Researcher: The target is the ribonuclease VapC from Actinomycetes: MRLVLDASVLIAWLDPEDAHHEQVLHALNGAAREEWAISSLTLAEVMTRAAADEERFAALGEAIADLELVVLPVDDGDAESLARLRSVSGLRMPDCCVLLTASAHGGRILSTDAQLVRRAGDLGLDARLP

The starting binder is an antibody Fv: VH: QVQLQQSGPELVRPGASVKMSCKASGYEFDDAAFHWVKQRPGQALEWIGMILHVLDKATLNQKFRGKATLNVDKSSNTAYMQLSSLTSEDSAVYYCARREYYIRYWGQGTTLTVSS VL: DIQMTQSPASLSASVGETVTITCRASENIYNSLTWYQQKQGKSPQLLVYNAKNLAEGVPSRFSGSGSGTQFSLKINSLQPEDFGGYFCQHFIDNYLTFGGGTKLEVK

Predicted structure:
């Protein structure tokens, strides 16, 4: 089984001070034997939020590497799909990348963003809050 | 009223192909995935696959790769399934269904009879 | 693929009895288990989603339970309209599998 993470889940996991840290930790521990996947754009989004400082950037990179995440590409054929997802969902483009990753590569979405989860469900995709 | 209206019964010869349809109506947002399900007489339901029409992306049960092809016409909100190289094992009722959070709406079924 | 083993395959009971139907998943599917009722010659109808939640309009004599790999549908005090077919189904990772079904017949 595959769990597709969005940026909110990774940030909450990596930051003990995040309001969702405990919920996310519990959910991820319950899925510890599953494959954890992100889009390359989700990885970039997470790295951007912590990338103000080169030492923090490097430490974040090591923490992410320790998770052994599968990083899934957004390829050259995905532009139309992303546009259509945004048009029907009204979500921001990074969230559309999460939808695309789950639908194109398989897996269920885990996110702390209730709107992302609701819109994924409206489409018939498997998405959950922690 | 949300409805899924499927095309009528089909009687075809072995080796042929058939295309059946499922038209959705009554949805405010017509973006939910279409699912296709096979049921032979007296047997269990068997998932064929789904198509997420907003992406024109199909996910098939491995058993039906090479047998079933899923498409959608977005302008008419109609899903299509084509079955190829028909044999008597393909004689069944085929349901379409729509999944939002769970499959709530089912079509009435299309009966396919493959006879020599 | 995640296999769904549903039991029993058939079950005879009288009106007023309580029956239990079970489904076992080959892997942890969390609460991603749905129950359907299917009358002969008809399309399936939703009974229970997310293992435990009754669909709108489903009588309270139906209840779902379980998580992980073991799930049950319980029907308290059977009514004449409850006889028919029952199927469990998982949906996880955008992949769907049905159980083998249970035929509930009047004794």
């Amino acid at each position: 089984m595959r769990l597709v993470l969005d940026a909110s889940v990774l940030i909450a996991w990596l930051d003990p001070e995040d309001a969702h840290h405990e919920q996310v930790l519990h959910a991820l521990n319950g899925a510890a034997r599953e494959e954890w996947a992100i889009s390359s754009l989700t990885l970039a989004e997470v790295m951007t939020r912590a990338a103000a400082d080169e030492e923090r950037f490097a430490a974040l990179g090591e923490a992410i590497a320790d998770l052994e995440l599968v990083v899934l590409p957004v390829d050259d054929g995905d532009a139309e799909s992303l546009a259509r997802l945004r048009s029907v969902s009204g979500l921001r483009m990074p969230d559309c990348c999460v939808l695309l990753t789950a639908s194109a590569h398989g897996g269920r979405i885990l996110s702390t963003d209730a709107q992302l989860v609701r819109r994924a469900g409206d489409l018939g995709l498997d998405a959950r809050l922690p | 009223q949300v409805q899924l209206q499927q095309s009528g019964p089909e009687l075809v010869r072995p080796g042929a192909s058939v295309k059946m349809s499922c038209k959705a109506s009554g949805y405010e947002f017509d973006d939910a995935a279409f699912h296709w399900v096979k049921q032979r007489p007296g047997q269990a339901l068997e998932w064929i696959g789904m198509i997420l029409h907003v992406l024109d992306k199909a996910t098939l049960n491995q058993k039906f790769r090479g047998k079933a092809t899923l498409n959608v016409d977005k302008s008419s909100n109609t899903a299509y399934m084509q079955l190829s190289s028909l044999t008597s094992e393909d004689s069944a009722v085929y349901y379409c269904a729509r999944r939002e959070y769970y499959i709530r709406y089912w079509g009435q079924g299309t009966t396919l009879t493959v006879s020599s | 693929d995640i296999q769904m083993t549903q039991s029993p395959a058939s079950l005879s009971a009288s009106v007023g009895e309580t029956v239990t139907i079970t489904c076992r998943a080959s892997e942890n599917i969390y609460n991603s288990l749905t129950w359907y009722q299917q009358k002969q010659g008809k399309s399936p109808q939703l009974l229970v989603y997310n293992a435990k939640n009754l669909a709108e309009g489903v009588p309270s004599r139906f209840s779902g339970s379980g998580s992980g790999t073991q799930f049950s549908l319980k029907i308290n005090s059977l009514q004449p309209e409850d006889f028919g077919g029952y199927f469990c189904q998982h949906f996880i990772d955008n992949y769907l599998t049905f159980g083998g079904g249970t035929k509930l017949e009047v004794k």

How does it sit?

Modeller: Every structure and binding effect here is inferred by computation, not observed. Numbering runs sequentially along each chain; binder residues carry VH or VL, and the rest are the target's. VH V54 and L55 rest on the helix spanning S81 to V88, while VH Y101 reaches R118, G121 and D122. VL Y30 hydrogen-bonds to E34 and VL S32 to R128. VL D93 forms a salt bridge with R108 but lies near the like-charged D126.

Researcher: What does VH L55→Q + VH Y101→S + VL N31→D do?

Modeller: Predicted binding is far weaker. No reliable pose emerges, so the new contacts are unknown. Polar glutamine may suit S81 and L85 less than leucine does, but this round cannot separate the mutations. The start remains the working design.

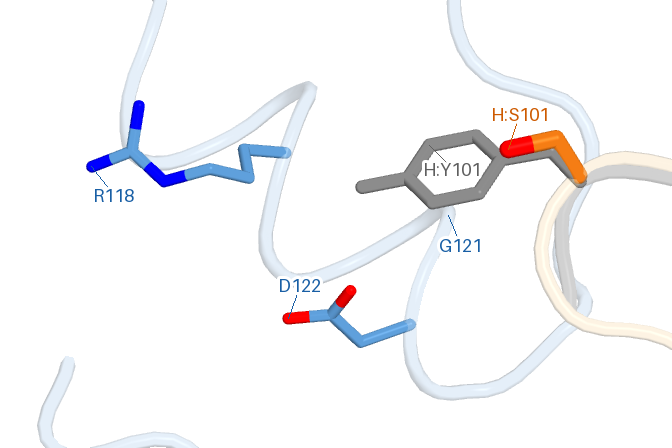
VH Y101→S near target R118, G121 and D122, with the old side chain gray, the new one orange and target residues blue. The close-ups each come from a single predicted structure, whose polar contacts are dashed; the discussion ignores those that don't recur across predictions.

Researcher: And VH Y101→S + VL D93→Y?

Modeller: Computed binding goes up, and both mutations enter the working design. VL Y93, in CDR-L3, gives up the salt bridge but spreads across M1, R2, E34, G107 and R108 and hydrogen-bonds to E34. Broader coverage and less repulsion from D126 plausibly help. VH S101 trades the tyrosine's contacts for a backbone hydrogen bond with G121. Neither mutation can be credited alone.

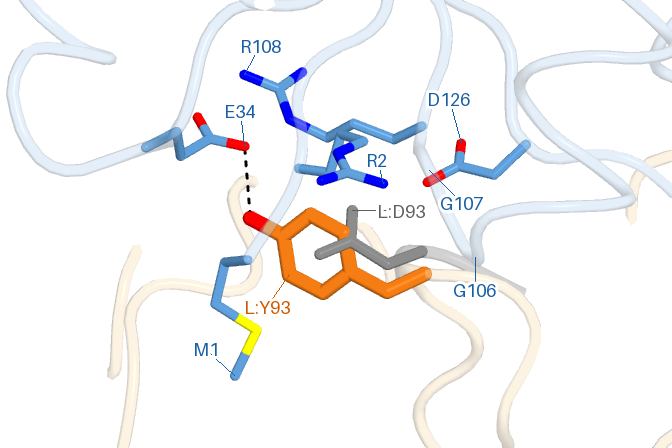
VL D93→Y among target M1, R2, E34, G107, R108 and D126.

Researcher: What about VH F29→W + VH D31→N + VL E27→S?

Modeller: The modelled interaction gets stronger, so all three are carried forward. In CDR-H1, VH F29 has no lasting contact, whereas tryptophan lies against V88, D122 and L123 and hydrogen-bonds to the D122 backbone. Its larger ring and NH group seem suited to that patch. VH N31 settles against V88 and removes a negative charge near D122, while VL S27 loosens contact with M1.

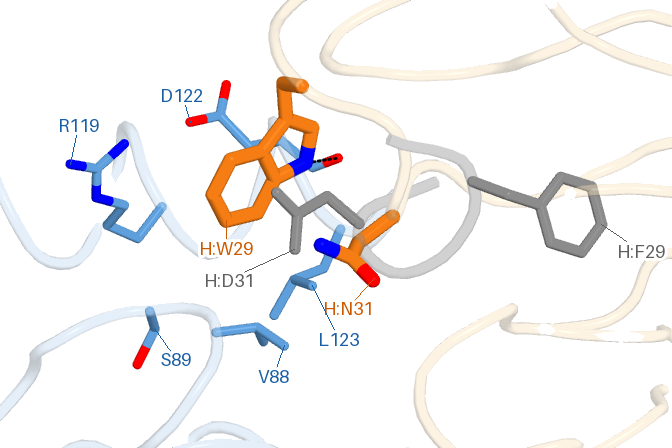
VH F29→W + VH D31→N beside target V88, D122 and L123.

Researcher: How does VH D30→N + VH R99→F fare?

Modeller: Predicted binding is about the same, and the working design stands. VH 30 stays off the target, and VH 99, in CDR-H3, touches G124 as either residue. VH W29 shifts its hydrogen bond from the backbone of D122 to that of V88.

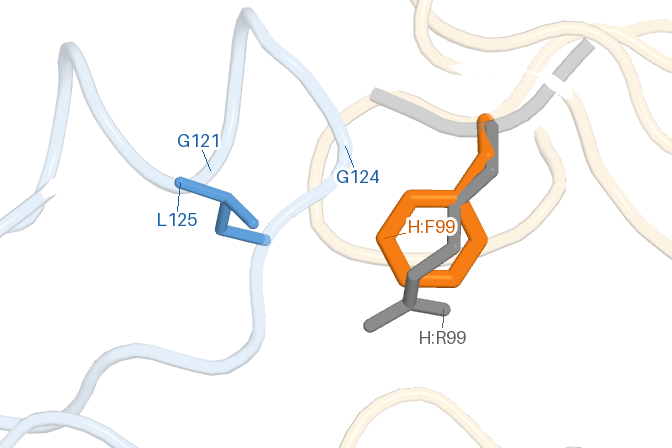
VH R99→F near target G121, G124 and L125.

Researcher: What happens with VH A32→G + VH H53→T + VH D56→G?

Modeller: Computed binding goes down sharply, so the set is dropped. VH 32 goes from grazing D122 and L123 to a backbone hydrogen bond with D122, but VH W29 loses its hold on V88 and D122. VH 53 and 56 make no lasting contact before or after. The added glycines may loosen the loops that position the contacting residues.

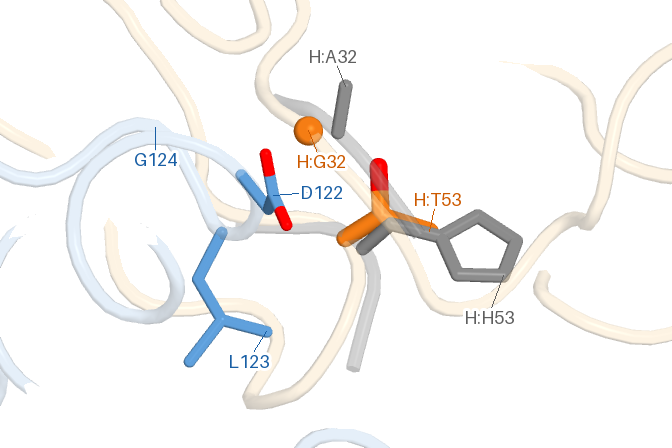
VH A32→G + VH H53→T with target D122, L123 and G124.

Researcher: And VH A32→G + VH H53→T + VH R99→F?

Modeller: This combination is computed to be favorable and becomes the working design. The mutated residues gain no contacts themselves, but VH L52 now meets G124, VH V54 meets L85 and VH S101 sits closer against G121, with VH W29 undisturbed. The effect looks indirect. The previous round's loss may come from VH D56→G, though VH F99 could also be compensating here.

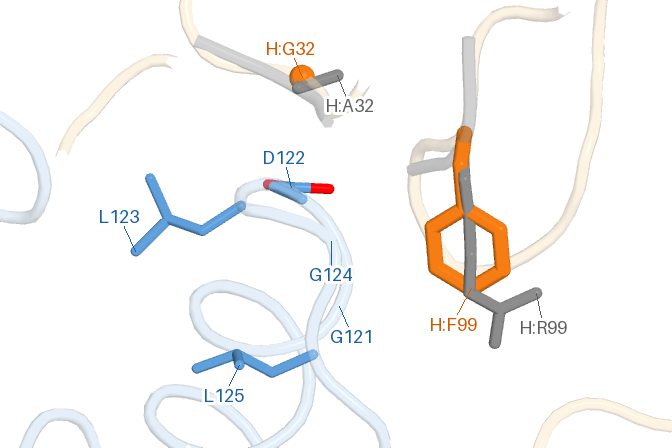
VH R99→F + VH A32→G along target G121 to L125.

Researcher: What does VH D30→N + VL S27→E + VL Y95→L bring?

Modeller: Computed binding hardly moves, and nothing is kept. VH 30 and VL 95 stay clear of the target, and VL 27 loses only a faint touch on M1. VL N94's hydrogen bond to the A102 backbone disappears without evident cost.

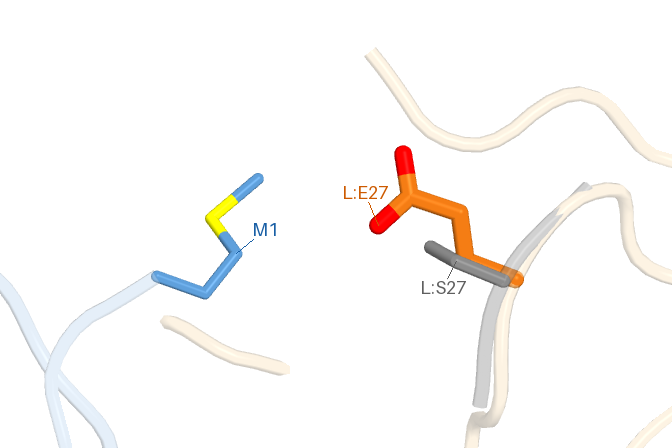
VL S27→E near target M1.

Researcher: What about VH W29→F + VH N31→D + VL Y93→S?

Modeller: Predicted binding is weaker, so the working design holds. VH F29 loses all the tryptophan's contacts. VL S93 keeps G107 and a backbone hydrogen bond to D126, but lets go of M1, R2, E34 and R108. VH D31 gains a salt bridge with R119, apparently too little to offset the lost aromatic surface.

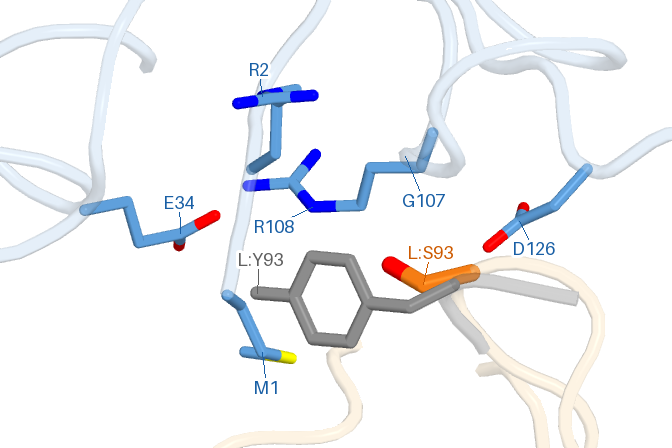
VL Y93→S among target M1, R2, E34, G107, R108 and D126.

Researcher: How about VH M50→A + VL S27→R + VL Y93→I?

Modeller: The modelled interaction gets much weaker, and these are discarded. There is no trustworthy pose to read. Isoleucine lacks the ring and hydroxyl that VL Y93 offers E34 and its neighbors, which may matter. VH M50 and VL S27 only brush G124 and M1, respectively, but their replacements could contribute too.

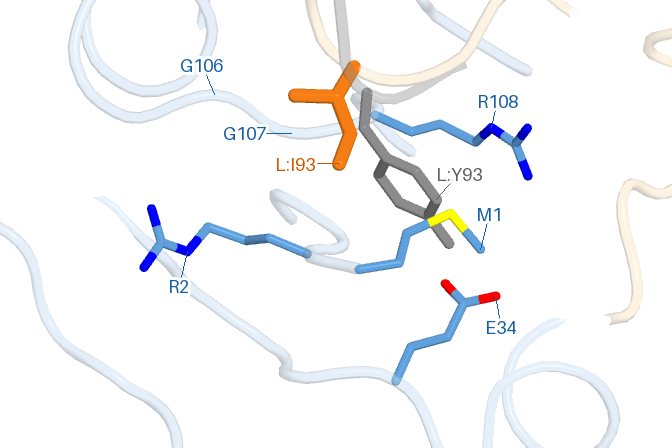
VL Y93→I with target M1, R2, E34, G107 and R108.

Researcher: And VL S27→L + VL Y30→M?

Modeller: The pair is computed to be unfavorable and is left out. VL Y30, in CDR-L1, lies against E34 and R108 and hydrogen-bonds to both. Methionine has no hydroxyl for this and moves toward R128 and P130, while VL L27 merely skims E34. VL I29 and S32 pick up hydrogen bonds to R108, but VH W29 loses its bond to D122.

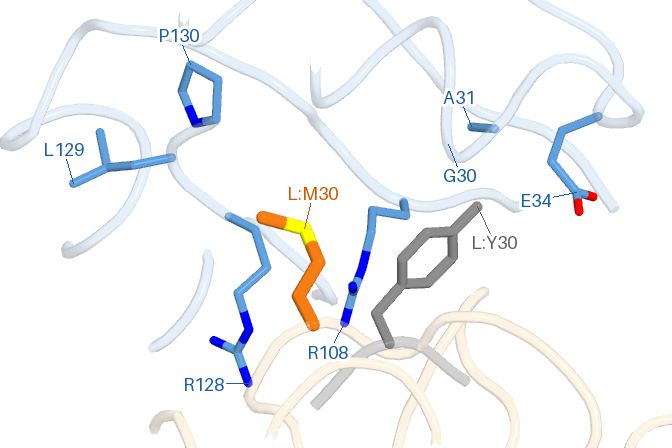
VL Y30→M with target E34, R108, R128 and P130.

Researcher: What comes of VL Y30→F + VL F91→H + VL Y93→S?

Modeller: Computed binding goes down steeply, and the working design is unchanged. VL F30 leaves E34 and R108 for A31, and VL S93 retains only a hydrogen bond to the G107 backbone. VL 91 touches D126 as either residue. Losing both tyrosines' grip on E34 and R108 is the likeliest explanation.

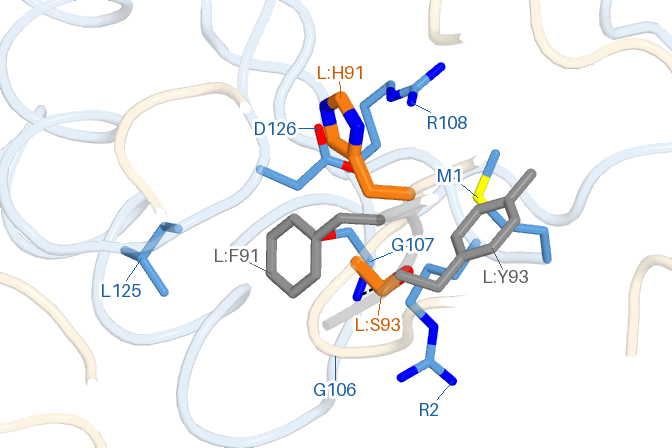
VL Y93→S + VL F91→H near target M1, G107, R108 and D126.

Researcher: What about VH N31→V + VH F99→Q + VL N50→E?

Modeller: Predicted binding is weaker, so none is adopted. VH V31 extends from V88 onto D122 and L123, while VH W29 loses L123 and its hydrogen bond to D122, suggesting competition for one patch. VH Q99 still touches G124. VL E50 loses the asparagine's hydrogen bond to R128 and forms no salt bridge, despite its opposite charge.

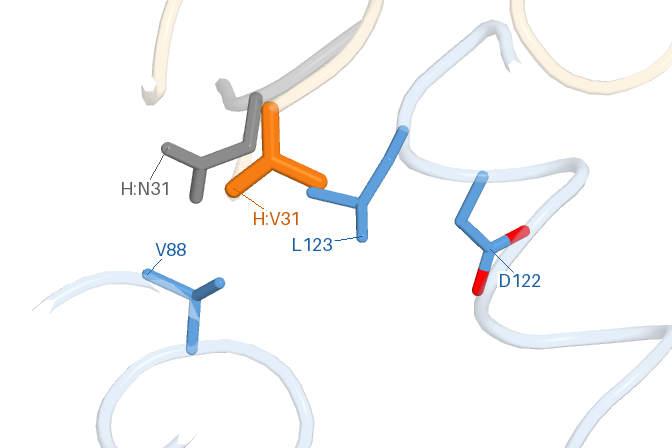
VH N31→V beside target V88, D122 and L123.

Researcher: And VH E28→T + VL S27→E?

Modeller: The modelled interaction is essentially unchanged, as is the working design. VH 28 has no lasting contact either way, and VL 27 again gives up only its light touch on M1.

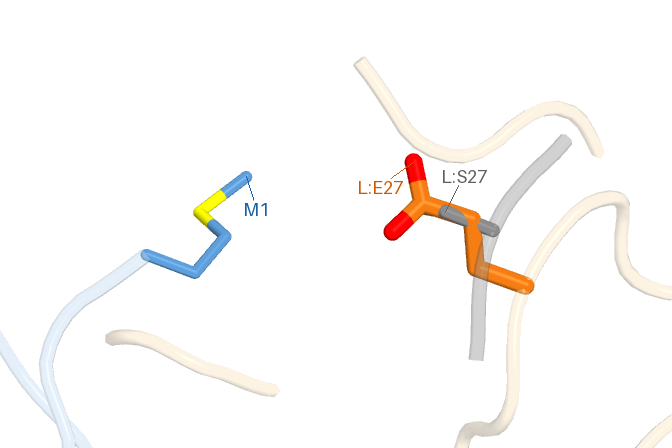
VL S27→E alongside target M1.

Researcher: How does VH E28→T + VL Y95→L do?

Modeller: The pair is computed to be about neutral and is not kept. Neither position engages the target before or after. VL N50's hydrogen bond to R128 vanishes, so that bond seems dispensable.

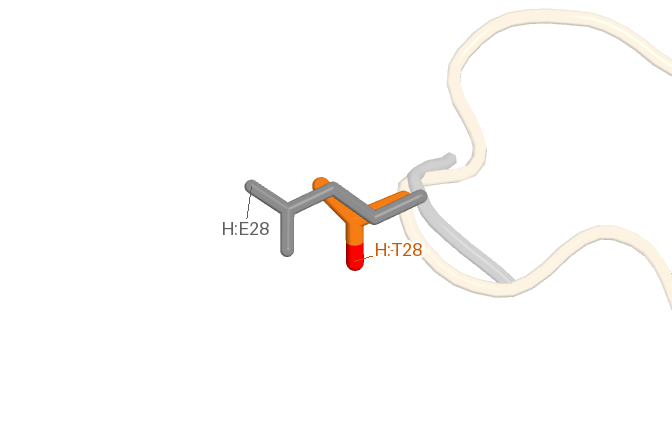
VH E28→T, with no target residue close enough to be drawn.

Researcher: Which design comes out best overall?

Modeller: The one from round six, with far stronger predicted binding than the start and a confidently modelled interface. It carries VH F29→W + VH D31→N + VH A32→G + VH H53→T + VH R99→F + VH Y101→S + VL E27→S + VL D93→Y.

Its sequence is: VH: QVQLQQSGPELVRPGASVKMSCKASGYEWDNGAFHWVKQRPGQALEWIGMILTVLDKATLNQKFRGKATLNVDKSSNTAYMQLSSLTSEDSAVYYCARFESYIRYWGQGTTLTVSS VL: DIQMTQSPASLSASVGETVTITCRASSNIYNSLTWYQQKQGKSPQLLVYNAKNLAEGVPSRFSGSGSGTQFSLKINSLQPEDFGGYFCQHFIYNYLTFGGGTKLEVK

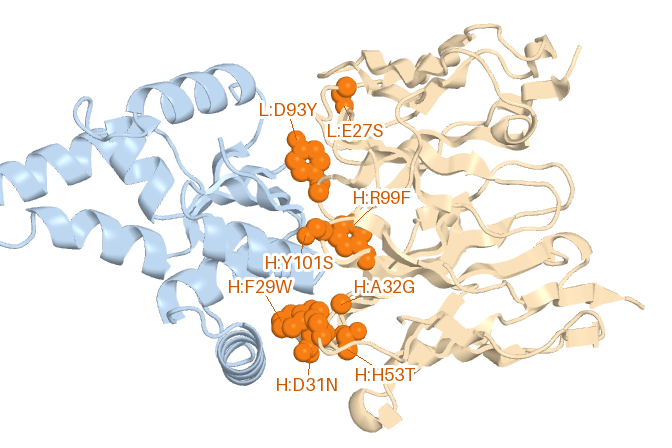
The whole final complex, with the target pale blue, the binder pale orange and side chains that differ from the start as orange spheres.

Researcher: So what does this target want from a binder?

Modeller: The predictions favor large aromatics that can also hydrogen-bond: tryptophan at VH 29 for V88, D122 and L123, and tyrosines at VL 30 and 93 for E34 and R108. Around them, the best design has aliphatic VH L52, V54 and L55 covering L85, V88, L123 and L125, a small serine at VH 101 against G121, and neutral polar VL N31 and S32 toward R128. VH 28, VH 30 and VL 95 tolerate the changes tried, as does glutamate at VL 27.

Since mutations always come in groups, individual roles remain inferences. With that caution, the predictions argue against replacing those three aromatics, crowding the tryptophan from VH 31, putting glycine at VH 56, or relying on an acidic side chain just because a target arginine is nearby.